A nanobody against dihydroneopterin aldolase

A phenylalanine on a helix, next to a histidine, is the most distinctive residue of this site on 7,8-dihydroneopterin aldolase from Legionellales. A second helix, rich in glutamine, runs alongside. The binder is a 116-residue nanobody, numbered sequentially rather than by an antibody scheme. All structures and binding effects here are computed estimates that await experimental confirmation.

Target sequence: MDTLHIKALNVSTKIGVYAWEQRINQQLLIDISIETDISACEDDLSKTIDYAALCETVTHFVEANSFQLIETVANEVAQLIQQQFKVAQITVAVSKPHAVKNAGTIQVIVRR

Starting binder: EVQLQASGGGLVQAGGSLRLSCAASRSISEFYLMGWYRQAPGKQRELVASINKRGSTNYPDSVKGRFAISRDNAENTVYLQMNSLKPEDTAVYYCNTVVRGAESFWGQGTQVTVSS

Computed backbone of the complex, before any changes:
């Protein structure tokens, strides 16, 4: 089984449990891995996942929302993609740089 | 549950225009993402237009510049204006909305047929 990877999709949203975090936009990095069959696409966009549309859909959803937890972002992004693009197996990883001052990033990974 | 009623499809000559409407059973100000998808026979369903709660829109290259999505909060309706229609635009068109928690609702399709 083949995999489509979208790496480091940069989205800007309000994220965090503190009041000041809800007043500013912060960047999250989203990695998306989708199980697919590449051999069936026949060089035809209509027979495979439109990754440009997927990225824009995720971006527009996240930017229209505010979140407290990156766990919620990861879960909702996974659900969104499965419902709108009808994918069977997906992994979504959400990274919040600077969430903890002595950690480079904090990352949540959901598999669905 | 959100009920969506899509309408405005029909038969049109190439180069013509149609306006699709998607009436919602609840205030569309609650919707984080609203969109139009289409599915032609033998093809996967594809996004043709979306608009988010902040008003940002998205179109694939195949329709960019010809299609325009808009919303009317007073009428709880999302519109798709389709101009310069081509036979390749022939499909069943579906409206969709996404609410809090990423729950997604779909309208019944409306047929658009573009004759050459």

Each trial makes one substitution in the parent, the best binder so far.

The first trial is S56K, in CDR2, where serine only grazes target His60. Placed in the parent, it shifts predicted binding favorably. Lysine packs against His60, probably because its longer chain spans the gap, although binder Lys43 loses a hydrogen bond to target Ser46. S56K is carried forward.

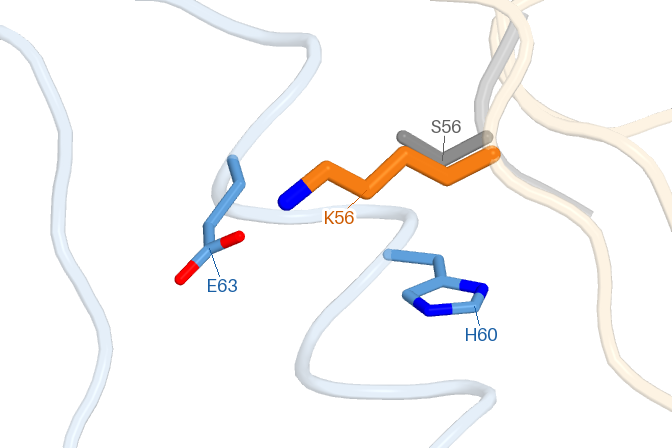
S56K beside target His60 and Glu63, with the old side chain gray, the new one orange and target residues blue. These views use one predicted model apiece and draw its polar contacts as dashes; the text goes by what most predictions agree on, which may be fewer bonds.

R54K changes a CDR2 arginine that rests on target Ala64. Our model estimates that binding is about unchanged. Lysine keeps that contact and hydrogen-bonds to the backbone of target Glu63, so either long, positive side chain seems to serve. The parent keeps arginine.

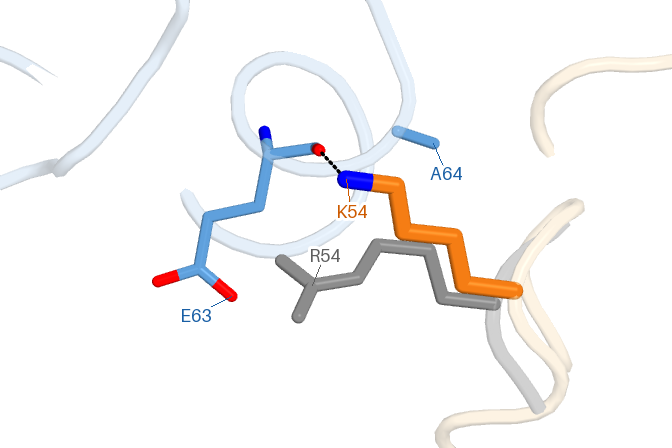
R54K beside target Glu63 and Ala64.

Y32H replaces the CDR1 tyrosine lying against target Phe61, Ala64 and Asn65. For this mutant, predicted binding is greatly diminished. No reliable bound arrangement emerges; the smaller, more polar ring may cover this patch poorly.

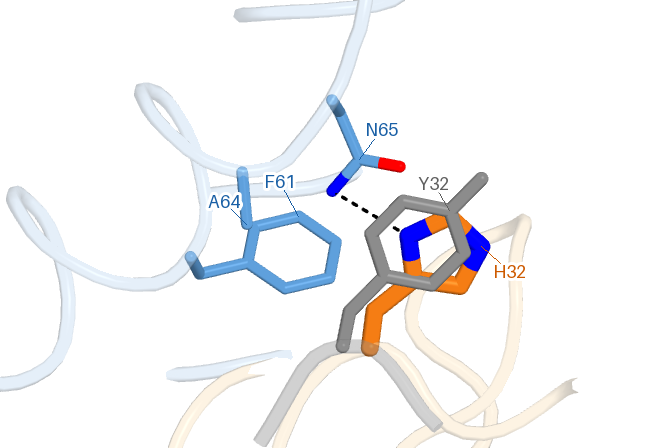
Y32H beside target Phe61, Ala64 and Asn65.

V99G removes a CDR3 side chain that only brushes target Phe61. The variant is predicted to bind far better. Glycine hardly touches the target either, but neighboring contacts change: the backbone of binder Gly101 now hydrogen-bonds to target Gln79, and that of binder Ala102 to Gln79 and Gln83. Ala102 leaves target Phe61, and binder Ser104 gives up its bonds to Gln83. Glycine's flexibility probably lets the loop settle against the glutamine-rich helix. V99G joins the parent.

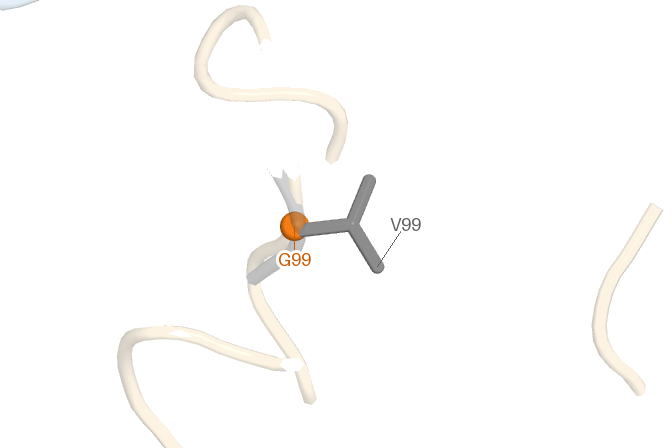
V99G, with no target residue close enough to draw.

K53R alters a CDR2 lysine in marginal contact with target Ala64. With it, the binder is expected to bind about as tightly. Arginine is just as peripheral, and the backbone hydrogen bond between binder Gln44 and target Ser46 disappears at no evident cost. Lysine stays.

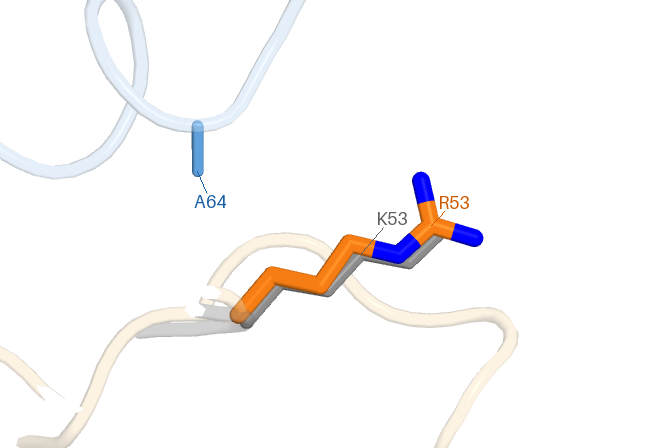
K53R beside target Ala64.

N52D changes a CDR2 asparagine that packs on target His60 and Ala64 and hydrogen-bonds to the His60 backbone. In the parent, it leaves predicted binding about where it was. Aspartate keeps the packing but loses the bond, and binder Gly101 loses its bond to target Gln79. Meanwhile binder Arg54 trades its bond to the backbone of target Glu63 for a salt bridge with that residue, which may compensate. Asparagine stays.

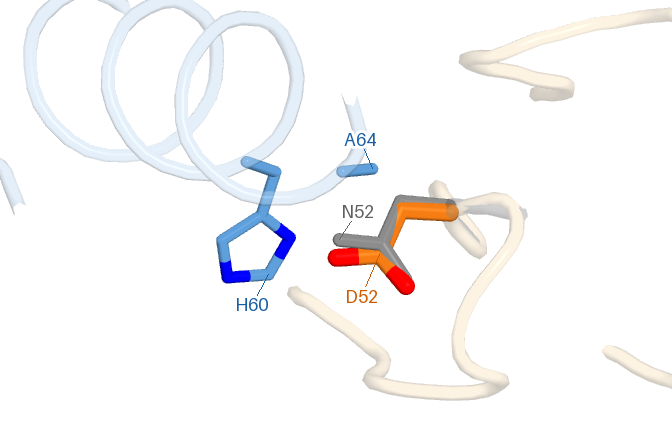
N52D beside target His60 and Ala64.

N52F puts an aromatic ring in place of the same asparagine, against target His60 and Ala64. Our model estimates a large loss of binding. It finds no dependable complex. Since aspartate is tolerated without the hydrogen bond, bulk so close to the helix is the likelier problem.

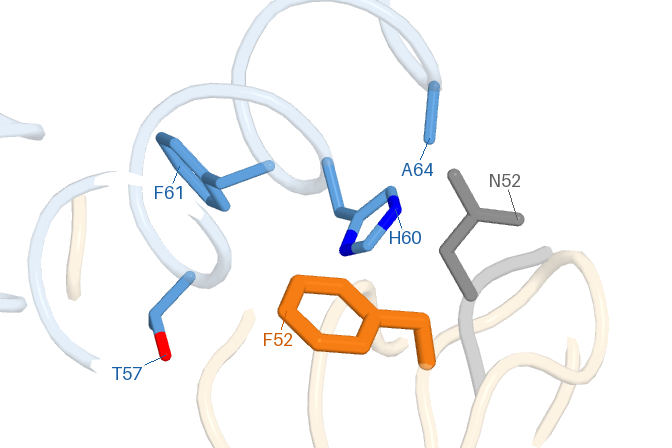
N52F beside target Thr57, His60, Phe61 and Ala64.

T57R lengthens a CDR2 threonine that scarcely reaches target His60. The mutant's predicted binding is preserved. Arginine adds no real contact, suggesting that this side chain points away from the site. The parent is unchanged.

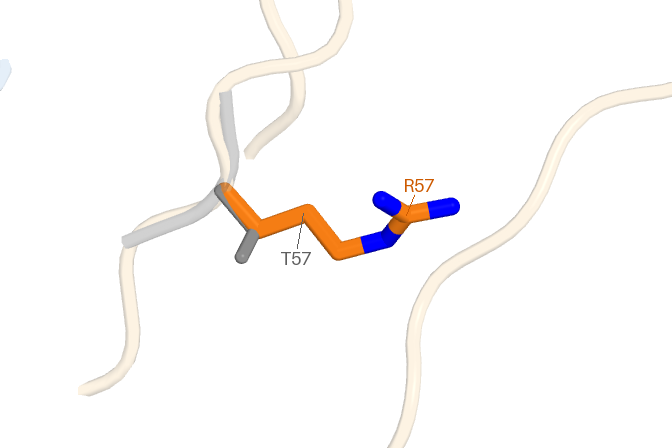
T57R, with no target residue close enough to draw.

V98L enlarges the CDR3 valine that packs on target Phe61 and Leu80. This variant is predicted to bind far worse. It cannot be placed on the target with confidence. Leucine is also hydrophobic, so its extra length and different branching are the probable cause.

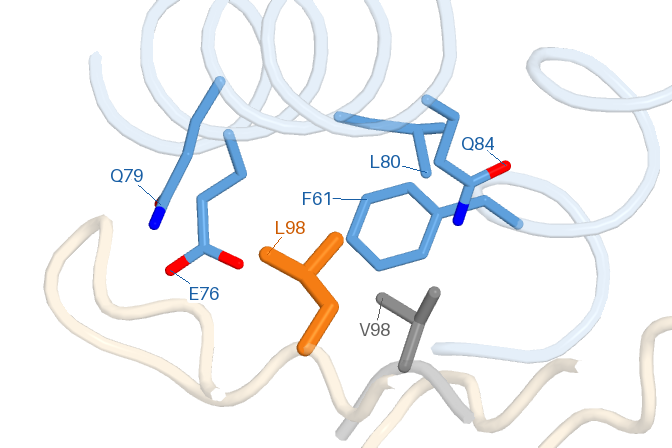
V98L beside target Phe61, Glu76, Gln79, Leu80 and Gln84.

V98I keeps valine's branching at the same contact with target Phe61 and Leu80 but adds a carbon. The binder is now expected to bind much less tightly. Isoleucine retains both contacts and reaches target Gln84, yet binder Leu33 comes off target His60, and binder Lys43 and Gln44 lose contacts with target Ser46. Both substitutions suggest a space that fits valine, where anything larger displaces the binder.

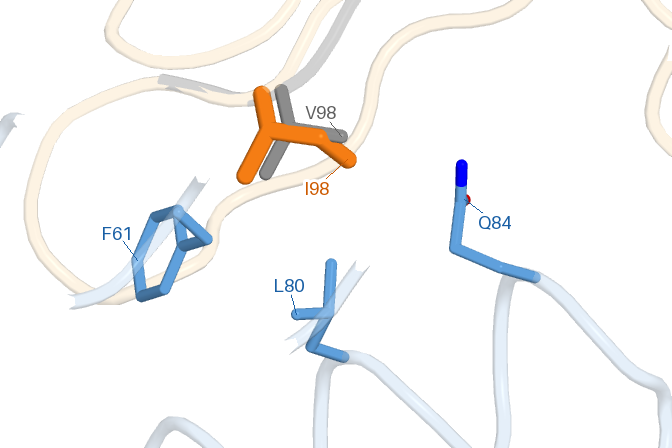
V98I beside target Phe61, Leu80 and Gln84.

A102S adds a hydroxyl to the CDR3 alanine that packs on target Glu76 and Gln79 and bonds through its backbone to Gln79 and Gln83. In the parent, it shifts predicted binding very unfavorably. No trustworthy arrangement results. The hydroxyl may be buried without a partner, or may disturb the loop's backbone bonds.

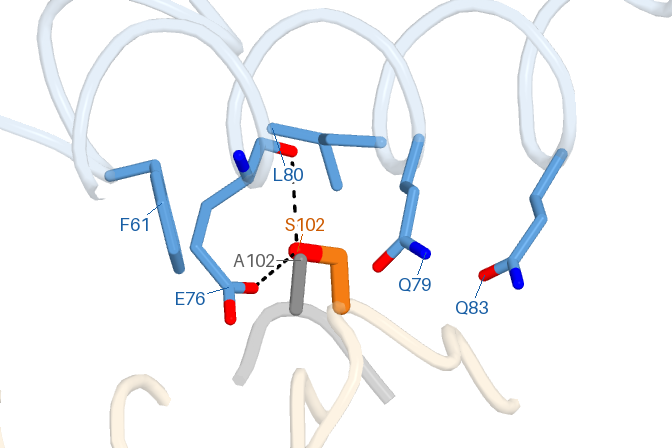
A102S beside target Phe61, Glu76, Gln79, Leu80 and Gln83.

L33Y replaces the CDR1 leucine that sits against target His60 and Phe61. Our model estimates that binding falls sharply. The complex is no longer well defined, perhaps because a rigid ring cannot fit where leucine does.

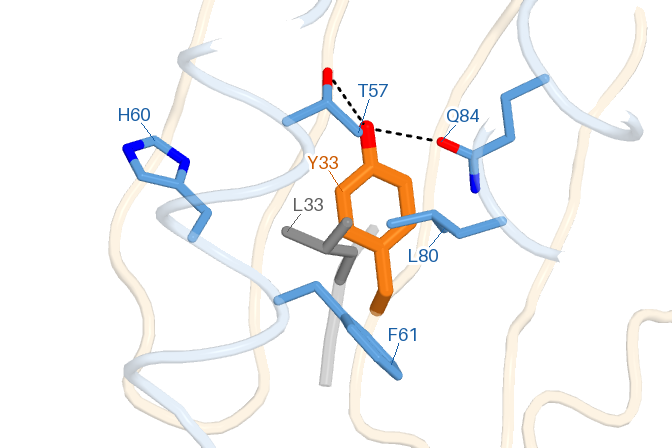
L33Y beside target Thr57, His60, Phe61, Leu80 and Gln84.

L33F tries a ring without the hydroxyl at that leucine's contact with target His60 and Phe61. Predicted binding for the mutant is greatly diminished. Again no credible complex forms, so tyrosine's hydroxyl alone is unlikely to explain the previous result.

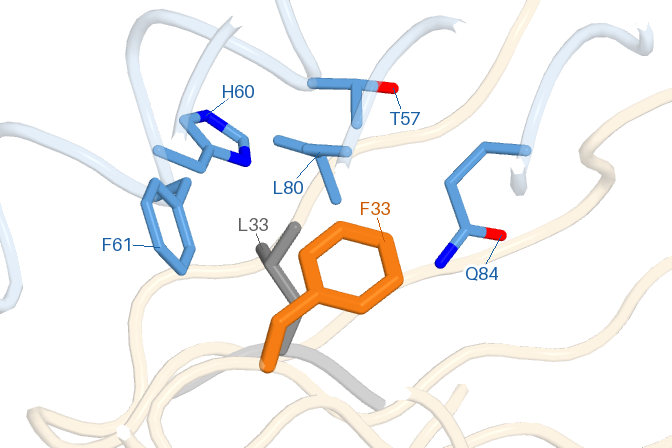
L33F beside target Thr57, His60, Phe61, Leu80 and Gln84.

T57Q returns to the threonine at the fringe of target His60. The variant is predicted to bind about as well. Glutamine, like arginine, stays at the margin, so the position seems to contribute little. Threonine remains.

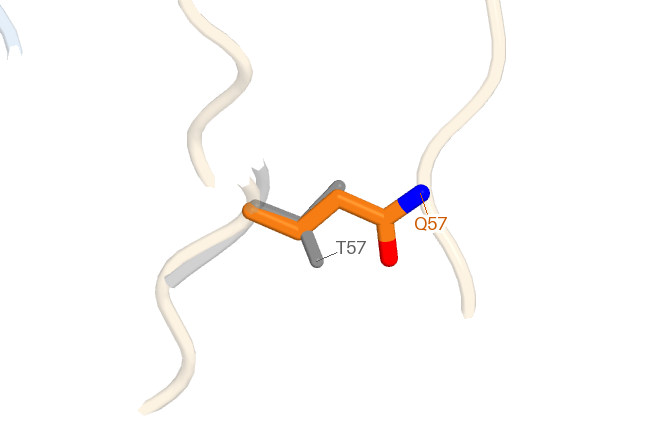
T57Q, with no target residue close enough to draw.

K56S restores the starting serine, removing a lysine that in the current parent forms a salt bridge with target Glu63. With serine, the binder is expected to bind much less tightly. Serine packs on target His60 but cannot replace the charge pair. Binder Ala102 also slips back onto target Phe61 and loses its bond to Gln83, and binder Gln44 loses its bond to target Ser46. Lysine's reach and charge probably help seat the whole binder.

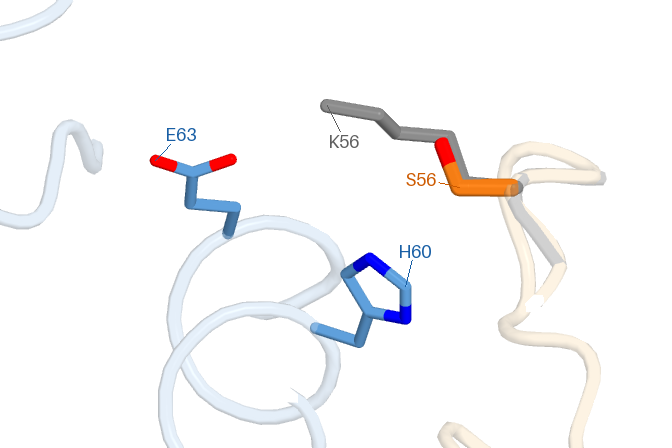
K56S beside target His60 and Glu63.

L33Q makes the leucine against target His60 and Phe61 polar, at a similar size. Placed in the parent, it shifts predicted binding strongly for the worse. No confident placement is found. Taken with the two rings, this suggests that the position needs both leucine's shape and its hydrophobicity.

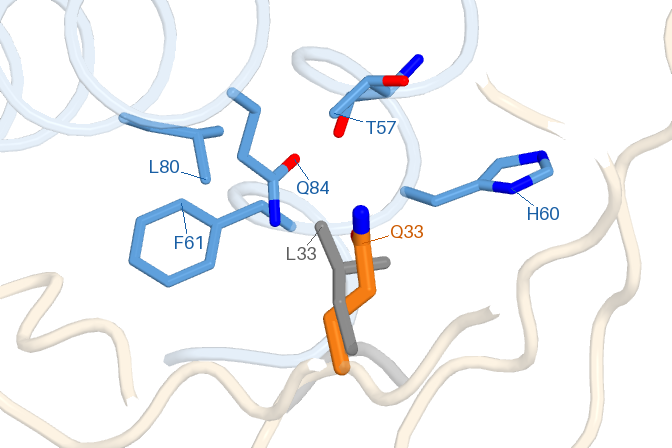
L33Q beside target Thr57, His60, Phe61, Leu80 and Gln84.

Y32E puts an acid in place of the tyrosine on target Phe61, Ala64 and Asn65. Our model estimates that it diminishes binding. Glutamate still touches Phe61 and Asn65 but misses Ala64, and the bonds from binder Gln44 to target Ser46 and binder Gly101 to target Gln79 are lost. Tyrosine's broad ring likely covers this patch better than either replacement, though the contacts do not explain why glutamate costs less than histidine.

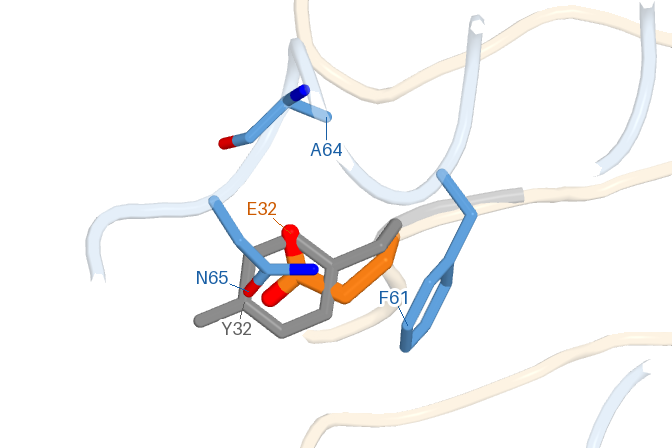
Y32E beside target Phe61, Ala64 and Asn65.

N52W brings the largest side chain to the asparagine's place on target His60 and Ala64. The mutant's predicted binding is severely diminished. As with phenylalanine, no convincing complex emerges, consistent with a gap too narrow for a ring.

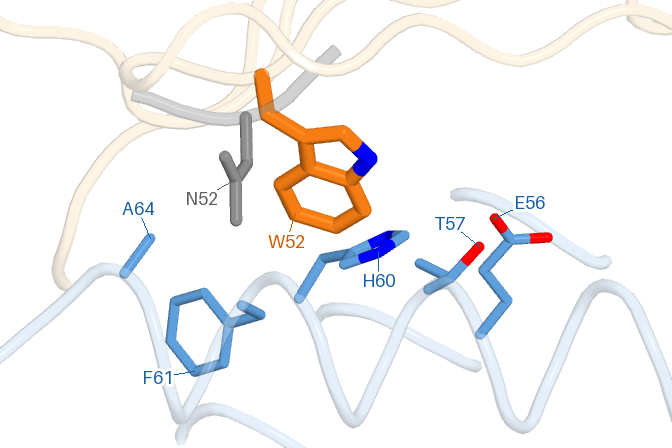
N52W beside target Glu56, Thr57, His60, Phe61 and Ala64.

N58Y replaces a CDR2 asparagine that packs on target Glu56. This variant is predicted to bind better. Tyrosine keeps Glu56 and extends to target Ala53, probably gaining by covering more of the helix. That appears to outweigh the packing lost between binder Leu33 and target His60 and Phe61, and between binder Tyr37 and target Gln84. N58Y is carried forward.

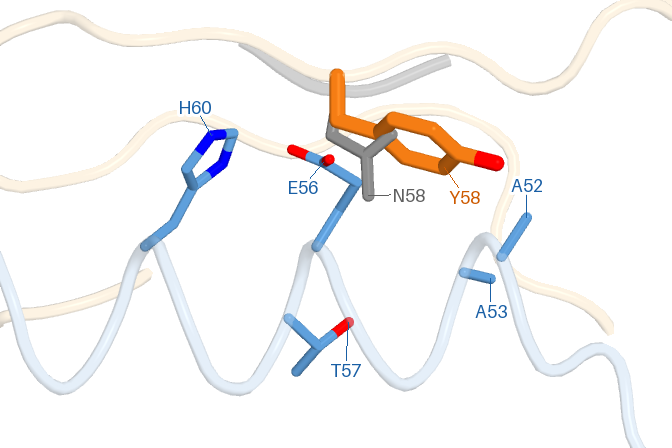
N58Y beside target Ala52, Ala53, Glu56, Thr57 and His60.

The best design overall is S56K/V99G/N58Y. It is predicted to bind far better than the starting nanobody, with a confidently modelled interface.

Final binder: EVQLQASGGGLVQAGGSLRLSCAASRSISEFYLMGWYRQAPGKQRELVASINKRGKTYYPDSVKGRFAISRDNAENTVYLQMNSLKPEDTAVYYCNTVGRGAESFWGQGTQVTVSS

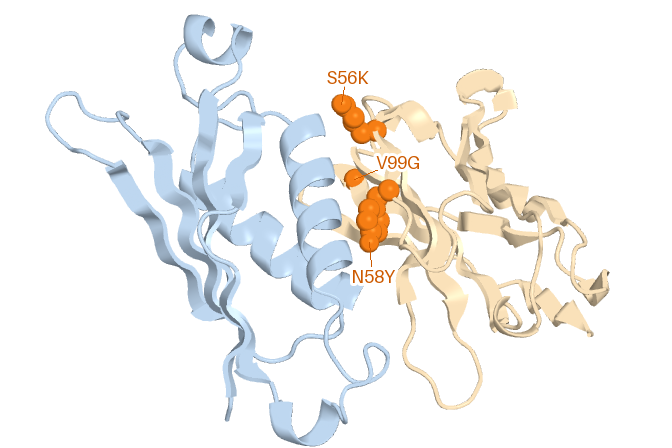
The final complex, target pale blue and binder pale orange, with side chains that differ from the start as orange spheres.

On this target, the predictions favor a closely fitted cover over Phe61 and Leu80, with valine at binder position 98 and tyrosine at 32. Leucine is preferred at 33, although its replacements all precede N58Y, which loosens its contacts. Along the target's His60 helix, they favor a small asparagine or aspartate at binder position 52, a long positive residue at 54, lysine at 56 within reach of target His60 and Glu63, and tyrosine at 58 over target Ala53 and Glu56.

On the other helix, they favor glycine at binder position 99 and alanine at 102, with the CDR3 backbone bonding to target Gln79 and Gln83. Binder Tyr37, Asn96 and Ser104 bond to target Gln84, and binder Arg45 to the Gln83 backbone, though none of these is tested by substitution. Binder positions 53 and 57 tolerate the changes tried. The predictions argue against rings at 33 or 52, added bulk at 98, polar replacements at 33 or 102, smaller side chains at 32, and a return to serine at 56.